Fitting an antibody Fv to an AlpA family phage regulatory protein

The site on this AlpA family phage regulatory protein from Enterobacterales posed a mixed chemical problem. Lysines and arginines, which need polar partners if they are to be buried, lay among a tryptophan and aliphatic side chains that favor nonpolar cover.

Target: MNNNISETYGLLPKTGFVRQRTLMPCLPFSHATLWRRVSAGTFPKPVKISAKITAWRAEDIRDWMNEQNSFYLN

Starting Fv: VH: EVQLQQSGAEVVRSGASVKLSCTASGFTIIEHDFHWVKQRPEKGLEWIGWIQIGFPPDYVPKFQGKATMTADTSSNTAYLQLSSLTSEDTAVYYCNADGEDLDLGEDYWGQGTLVTVSA VL: DIVMTQSQKFMSTSVGDRVSITCKASQNINNLLAWYQQKPGQSPKLMIYSASSRATGVPDRFTGSGSGTDFTLTISNMQSEDLADYFCQQYYGLQATFGAGTKLELK

Predicted starting complex, target first:
């Protein structure tokens, strides 16, 4: 029984919000690079859920991933 | 190891402005939200707002117009400017940065900067 | 605004005692509550986050409990180094707010 939504198995959820800890294993770069890309507009901007909680919409991350696949895989 | 080093104590005249700094070591400021907190002995801790590179700063309403938060990635430093100082602005001001994830229980504070507003 | 109320401003205690500090939120904040310790002349130190999770390096004698509106920080086997001010903070809203603090003093 998979009752724990935090079990990512190296993959993002299809919907909902993900925090940086869950996101980083799914990305090919460091957390420093993540924030540089967010600041530069080359990675999806997160949302502030509360004063101390920042998260990404899983759908936005998946859209970004699909854009990478369509450019350069060879 | 992470450190937040704040600028030294300030004694400033009423009506003037002051700019406080908070320099990070052990991480880059682009990676974190920076928060500023005001503490007066009888008023406790007051949240001023937060800043993250690439986003507009967010201020608690009572500090809009009083406080201006900025950051400079080249010096790895966050700033708090306080304008039109009055005796109510006499306080210790802390910078605070969250760890990589708020749920990790990592939380970093500067040592505080005392601002004293004189007549 | 979400108001955080710590009804006890001061609490007298002794080394070895069990001490409980309470904090009440003006609305449901789920478990999005932190406890901070502050000693004279020092910055606040995070002790508990998510109502009951200990921050890194915090001794087992510190326990957070509660959810919704009523929260408690419990210190078992009180040590002299635990004498400090303790503040609760909610981070459920987009702007955090702090309780007024509870100061632990020796009897």
């Amino acid at each position: 029984m998979n009752n724990n939504i935090s079990e990512t198995y190296g993959l993002l959820p299809k919907t909902g919000f993900v925090r940086q800890r869950t996101l980083m294993p799914c990305l090919p770069f460091s957390h420093a690079t993540l924030w540089r890309r967010v600041s530069a507009g080359t990675f999806p901007k997160p949302v502030k859920i509360s004063a101390k909680i920042t998260a990404w919409r899983a759908e936005d991350i998946r859209d970004w991933m699909n854009e990478q696949n369509s450019f350069y895989l060879n | 190891e992470v450190q937040l080093q704040q600028s030294g104590a300030e004694v400033v005249r009423s009506g003037a402005s002051v700019k406080l700094s908070c320099t990070a070591s052990g991480f880059t400021i682009i990676e974190h939200d920076f928060h500023w907190v005001k503490q007066r002995p009888e008023k406790g801790l007051e949240w001023i707002g937060w800043i993250q590179i690439g986003f507009p700063p967010d201020y608690v309403p009572k500090f809009q117009g009083k406080a201006t938060m900025t950051a400079d990635t080249s010096s790895n430093t966050a700033y708090l400017q306080l304008s039109s100082l009055t005796s109510e602005d006499t306080a210790v001001y802390y910078c605070n940065a969250d760890g990589e994830d708020l749920d990790l229980g990592e939380d970093y504070w500067g040592q505080g900067t005392l601002v004293t507003v004189s007549a | 605004d979400i108001v955080m109320t710590q009804s006890q401003k001061f609490m007298s205690t002794s080394v070895g005692d069990r001490v409980s500090i309470t904090c009440k939120a003006s609305q449901n904040i789920n478990n999005l509550l932190a406890w901070y310790q502050q000693k004279p002349g020092q910055s606040p130190k995070l002790m508990i986050y998510s109502a009951s999770s200990r921050a890194t390096g915090v001794p087992d004698r510190f326990t957070g409990s509660g959810s919704g509106t009523d929260f408690t920080l419990t210190i078992s086997n009180m040590q002299s180094e635990d004498l400090a001010d303790y503040f609760c903070q909610q981070y459920y809203g987009l702007q955090a707010t702090f309780g007024a603090g509870t100061k632990l003093e020796l009897k």

All structures and binding outcomes here were computed, and none was measured at the bench. Numbering runs sequentially along each chain; antibody residues are marked VH or VL, and unmarked residues belong to the target. Each round was built on and compared with the best design so far, called the working design.

Round 1. VL p.Gly93Ala added a methyl group in CDR-L3. The starting Fv had no reliable placement on the target, so the glycine had no assignable contacts. Predicted affinity roughly matched the working design, which was kept. The variant was no more clearly placed.

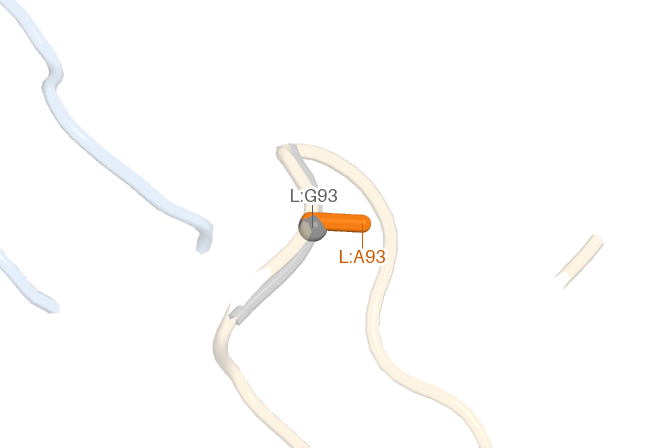
VL p.Gly93Ala, with no target residue near enough to draw; close-ups show the old side chain gray, the new one orange and target residues blue. Each close-up shows one of several predicted models, with close polar atoms joined by dashes; some don't hold up in repeat predictions, and the text doesn't count them.

Round 2. VH p.Leu102Gln in CDR-H3 came with VL p.Tyr91Gly in CDR-L3; neither original residue had a definable partner. The prediction was reduced binding, and the pair was dropped. With the complex still unresolved, no contact could explain the loss.

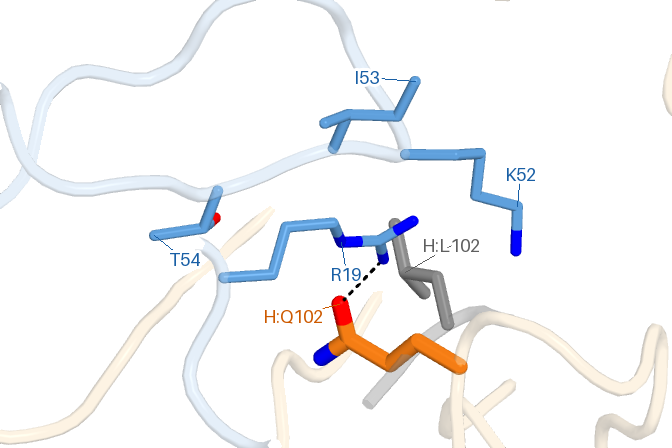
VH p.Leu102Gln, with Arg19, Lys52, Ile53 and Thr54.

Round 3. VH p.Asp98Asn turned a CDR-H3 carboxylate, also without known contacts, into an amide. Predicted engagement of the target intensified, and this became the working design. A credible pose emerged, with VH Asn98 against Lys52. Removing an acid near a lysine seems an odd way to gain, but a neutral amide may have been cheaper to bury.

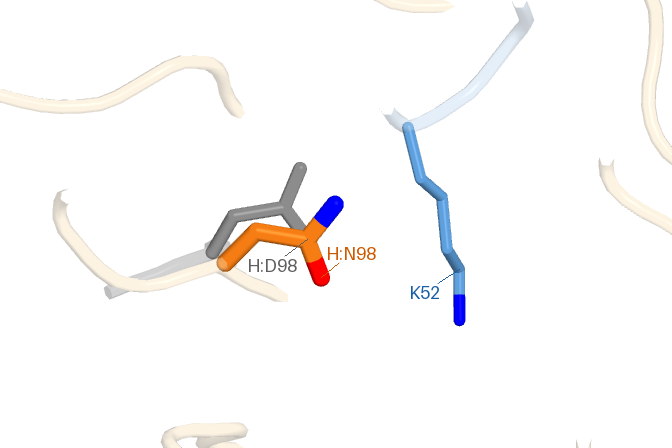
VH p.Asp98Asn, with Lys52.

Round 4. VH p.Phe55Arg replaced a CDR-H2 ring that rested on Trp35, Val38, Lys45 and Pro46. The model indicated impaired binding, and the phenylalanine stayed. The pose became uncertain, plausibly because a positive charge suited neither that largely nonpolar patch nor the nearby lysine.

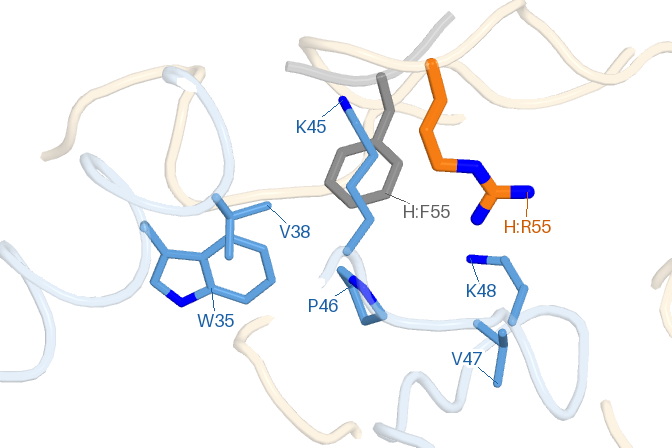
VH p.Phe55Arg, with Trp35, Val38, Lys45, Pro46, Val47 and Lys48.

Round 5. VH p.Ile30Pro altered a CDR-H1 residue lying against Trp35 and Arg36. Predicted affinity stayed about level, and the mutation was not adopted. Proline kept only the Trp35 contact. Elsewhere, some packing on Ala32, Trp35 and Val38 went, while hydrogen bonds to Thr54 and the Ala51 backbone appeared, so losses and gains may have cancelled.

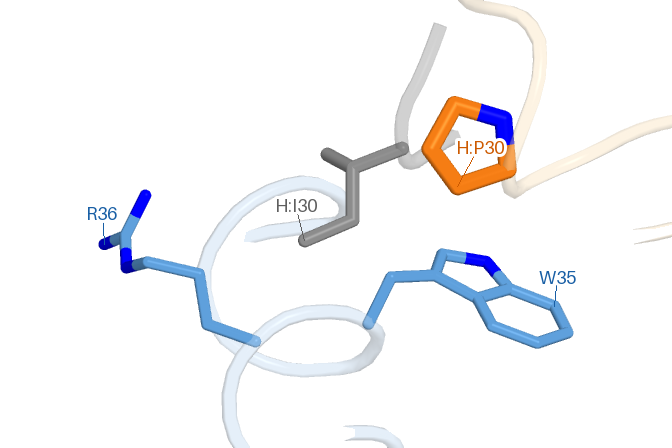
VH p.Ile30Pro, with Trp35 and Arg36.

Round 6. VH p.Leu104Tyr was paired with VL p.Tyr91Glu. The CDR-H3 leucine had no steady contact, whereas the tyrosine packed against Lys52 and Ile53 and hydrogen-bonded to Ser50 through its own backbone. The predicted effect was detrimental, and both were discarded. No dependable pose remained. Lost aromatic packing was a plausible cause, though either mutation could have contributed.

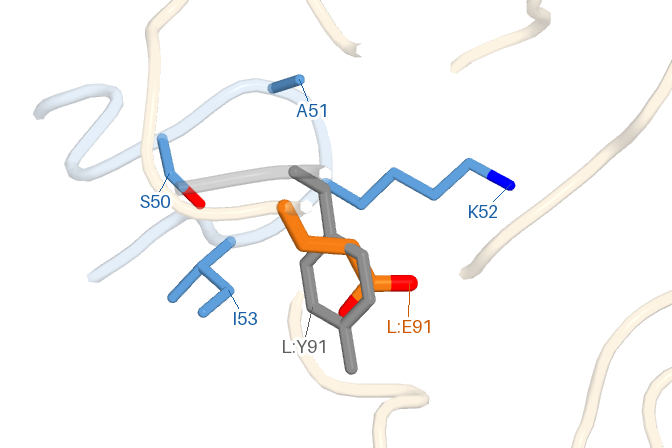
VL p.Tyr91Glu, with Ser50, Ala51, Lys52 and Ile53.

Round 7. VH p.Phe55Tyr added a hydroxyl to the ring on the Trp35 patch, and VL p.Tyr91Phe removed one from the ring on Lys52 and Ile53. Computed affinity decreased, so neither was retained. The Fv lost its defined placement despite keeping both rings. At least one hydroxyl evidently mattered, but the pairing concealed which.

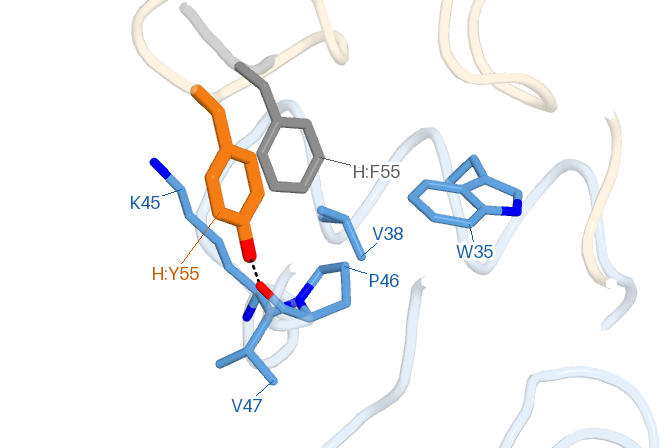
VH p.Phe55Tyr, with Trp35, Val38, Lys45, Pro46 and Val47.

Round 8. VL p.Tyr91Ser, made alone, replaced the ring covering Lys52 and Ile53 with a small alcohol. The call was weaker predicted binding, and tyrosine stayed. The pose was again unresolved. Serine could in principle make the same backbone bond to Ser50, so the loss pointed to the tyrosine side chain itself.

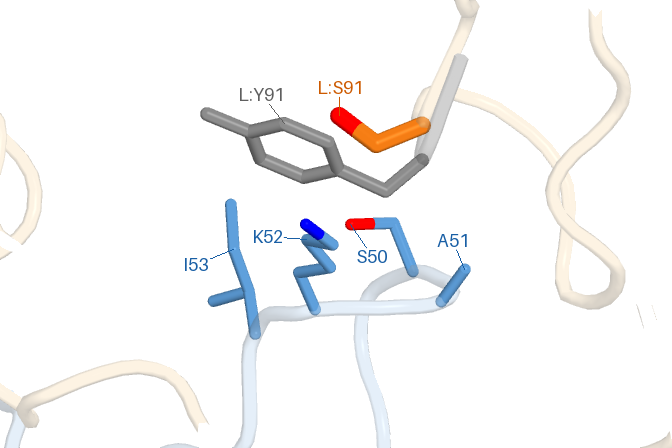
VL p.Tyr91Ser, with Ser50, Ala51, Lys52 and Ile53.

Round 9. VH p.Asp33Asn neutralized the CDR-H1 salt-bridge partner of Lys48, while VH p.Asn98Gln lengthened the amide against Lys52. Modelled engagement persisted essentially unchanged, and the working design stood. VH Gln98 still met Lys52, but VH Asn33 only grazed Thr54. Lys48 instead gained a salt bridge from VH Asp58 and a backbone hydrogen bond from VH Pro56, which may have compensated.

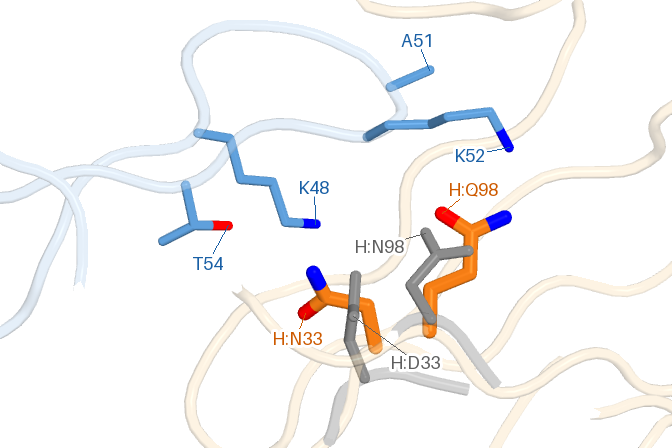
VH p.Asn98Gln and VH p.Asp33Asn, with Lys48, Ala51, Lys52 and Thr54.

Round 10. VH p.Asn98Glu and VL p.Tyr91Trp changed two residues that both touched Lys52. The model returned poorer binding, and the pair was set aside. No trustworthy pose was found. An acid at VH 98 had also been disfavored in round 3, but the bulkier indole could equally have been responsible.

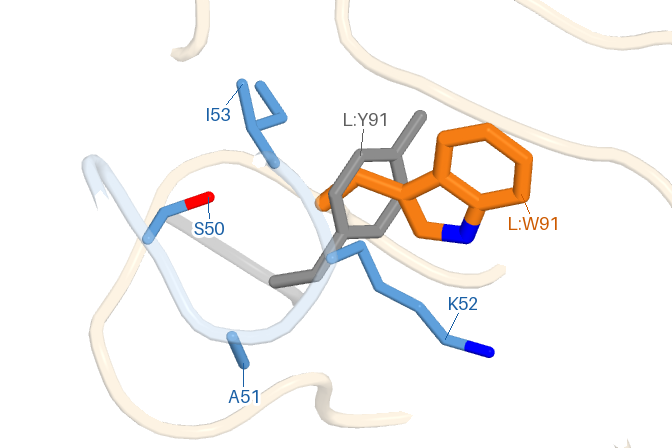
VL p.Tyr91Trp, with Ser50, Ala51, Lys52 and Ile53.

Round 11. VH p.Asp33Gly removed the side chain bridging to Lys48, and VL p.Tyr91Arg replaced the ring on Lys52 and Ile53. Predicted affinity sank below the working design, which was kept. The placement became unreliable. Losing an acid and adding a base beside these lysines could both have hurt.

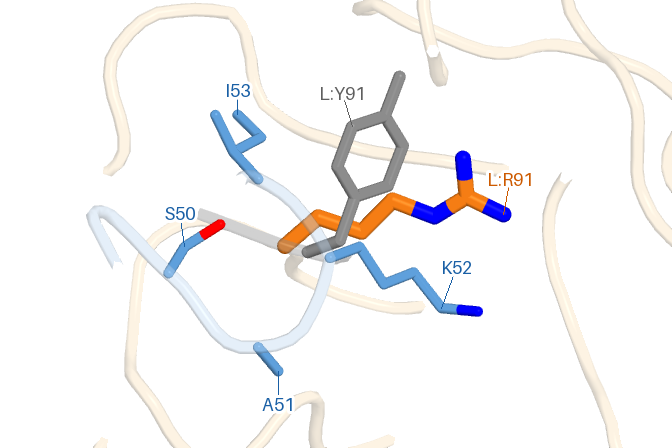
VL p.Tyr91Arg, with Ser50, Ala51, Lys52 and Ile53.

Round 12. VH p.Glu31Val replaced a CDR-H1 glutamate that hydrogen-bonded to His31 and lay against it and Ala32. The computed effect was about neutral, and the glutamate was retained. Valine found no consistent partner, and VH Ile30 lost Trp35, suggesting that these contacts contributed little.

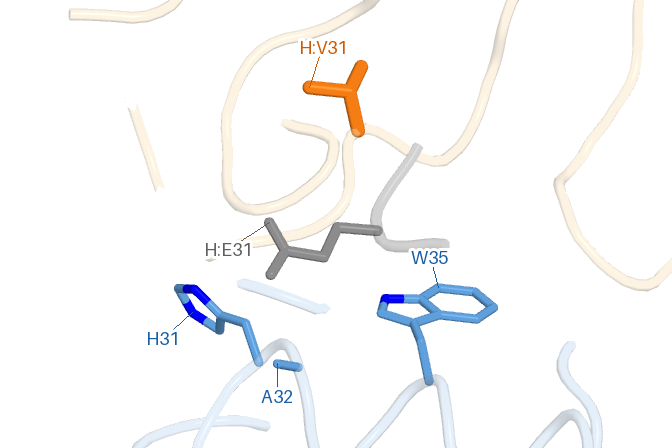
VH p.Glu31Val, with His31, Ala32 and Trp35.

Round 13. VH p.Asp58Lys changed a CDR-H2 residue without a stable contact, and VH p.Glu100Asn changed a CDR-H3 residue touching Gln20. Predicted affinity increased, and both entered the working design. VH Lys58 remained unengaged, but VH Asn100 packed on Trp35 and hydrogen-bonded through its backbone to Thr54, including a main-chain pairing. VH Leu102 paired likewise with the Lys52 backbone, and VH Gly54 bonded to Lys45, although VH Phe55 left Val38. CDR-H3 lying along the target's backbone could explain the gain, but neither mutation was tested alone.

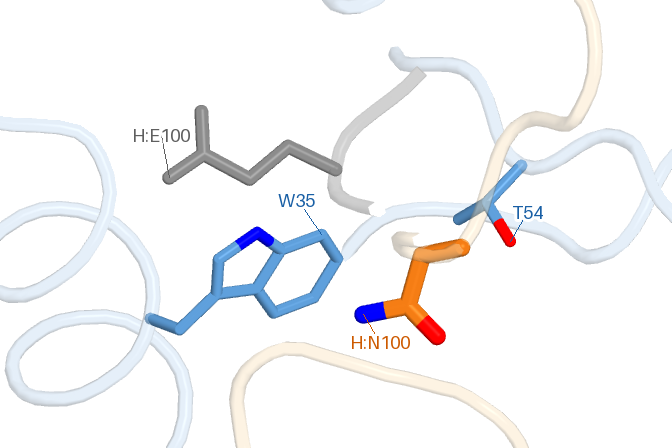
VH p.Glu100Asn, with Trp35 and Thr54, the old binder laid onto the new pose.

Round 14. VH p.Gly54Glu added a side chain in CDR-H2 where the backbone bonded to Lys45, and VL p.Leu94Ile reshaped a CDR-L3 residue touching Lys48 and Ser50. The prediction was enhanced binding, and both were carried forward. VH Glu54 packed on Val38 without forming a salt bridge, and VL Ile94 kept only Ser50. VH Phe55 exchanged Lys45 for Lys48 and Thr54, and VH Gln52 also packed on Lys48. This repacking may have helped, though the credit could not be divided.

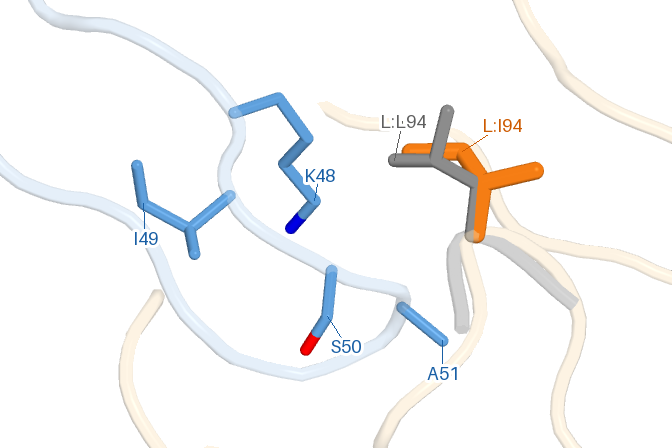
VL p.Leu94Ile, with Lys48, Ile49, Ser50 and Ala51.

Round 15. VH p.Gly99Ser altered a CDR-H3 glycine whose backbone hydrogen-bonded to Gln20. Predicted engagement waned sharply, and glycine stayed. The Gln20 bond survived and VH Asp103 gained a salt bridge to Arg19, but VH Gln52 lost its hydrogen bonds to Lys48 and Thr54, along with its Lys48 packing. The loop may have needed glycine's small size or backbone freedom to seat the rest of VH.

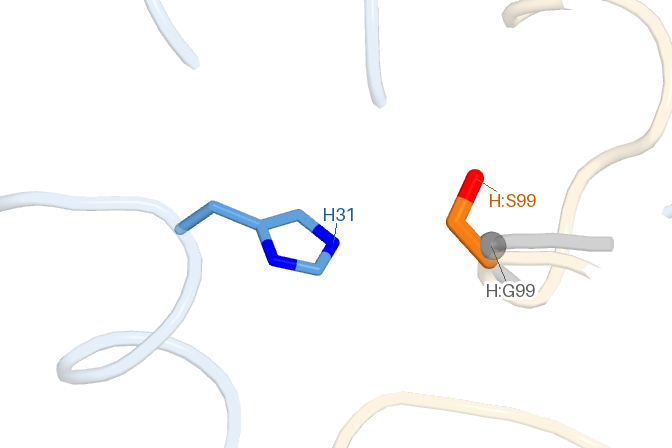
VH p.Gly99Ser, with His31.

Round 16. VL p.Tyr91Val replaced the ring on Lys52 and Ile53, while VL p.Gln95Phe enlarged a CDR-L3 residue that just brushed Ala51. Modelled binding was severely impaired, and both were rejected. No convincing pose survived. Lost tyrosine packing would fit round 8, though crowding by the phenylalanine was also possible.

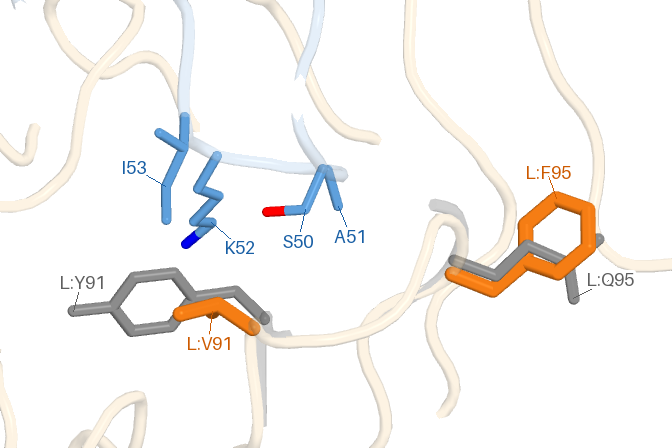
VL p.Tyr91Val and VL p.Gln95Phe, with Ser50, Ala51, Lys52 and Ile53.

The best design was that of round 14, carrying VH p.Gly54Glu, p.Asp58Lys, p.Asp98Asn and p.Glu100Asn with VL p.Leu94Ile. Its predicted binding was far better than the start's, although confidence in its interface was only moderate.

Final Fv: VH: EVQLQQSGAEVVRSGASVKLSCTASGFTIIEHDFHWVKQRPEKGLEWIGWIQIEFPPKYVPKFQGKATMTADTSSNTAYLQLSSLTSEDTAVYYCNANGNDLDLGEDYWGQGTLVTVSA VL: DIVMTQSQKFMSTSVGDRVSITCKASQNINNLLAWYQQKPGQSPKLMIYSASSRATGVPDRFTGSGSGTDFTLTISNMQSEDLADYFCQQYYGIQATFGAGTKLELK

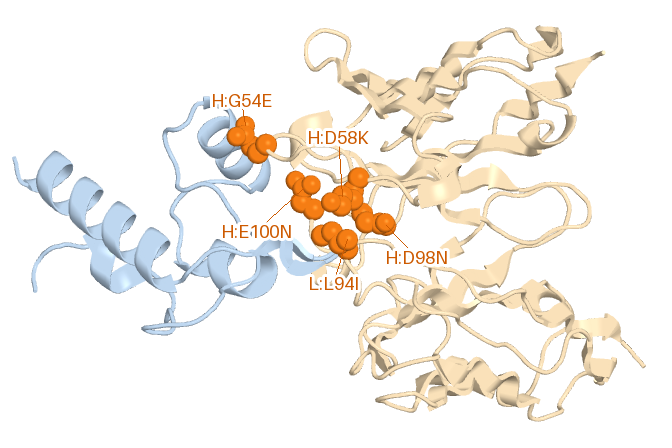
The final complex, with the target pale blue, the binder pale orange and side chains differing from the start as orange spheres.

The predictions favored enclosing Lys52 with neutral partners: hydrogen bonds from VH Asn96, VH Asn98, VL Tyr36 and VL Gln89, and packing from VL Tyr91, which also covered Ile53. Lys48 took a salt bridge from VH Asp33, a hydrogen bond from VH Gln52 and aromatic cover from VH Trp50 and VH Phe55. CDR-H3 did best with an amide at VH 98, glycine at VH 99 and main-chain bonds from VH Asn100 and VH Leu102 to Thr54 and Lys52, while VH Asp101 and VH Asp103 paired with Arg19 and Arg21. VH 30 and VH 31 each tolerated the replacement tried.

The predictions argued against an acid at VH 98, arginine at VH 55 and even a side chain as small as serine at VH 99. They also favored leaving VL Tyr91 alone: every variant that replaced it fared worse, although only serine was tested in isolation.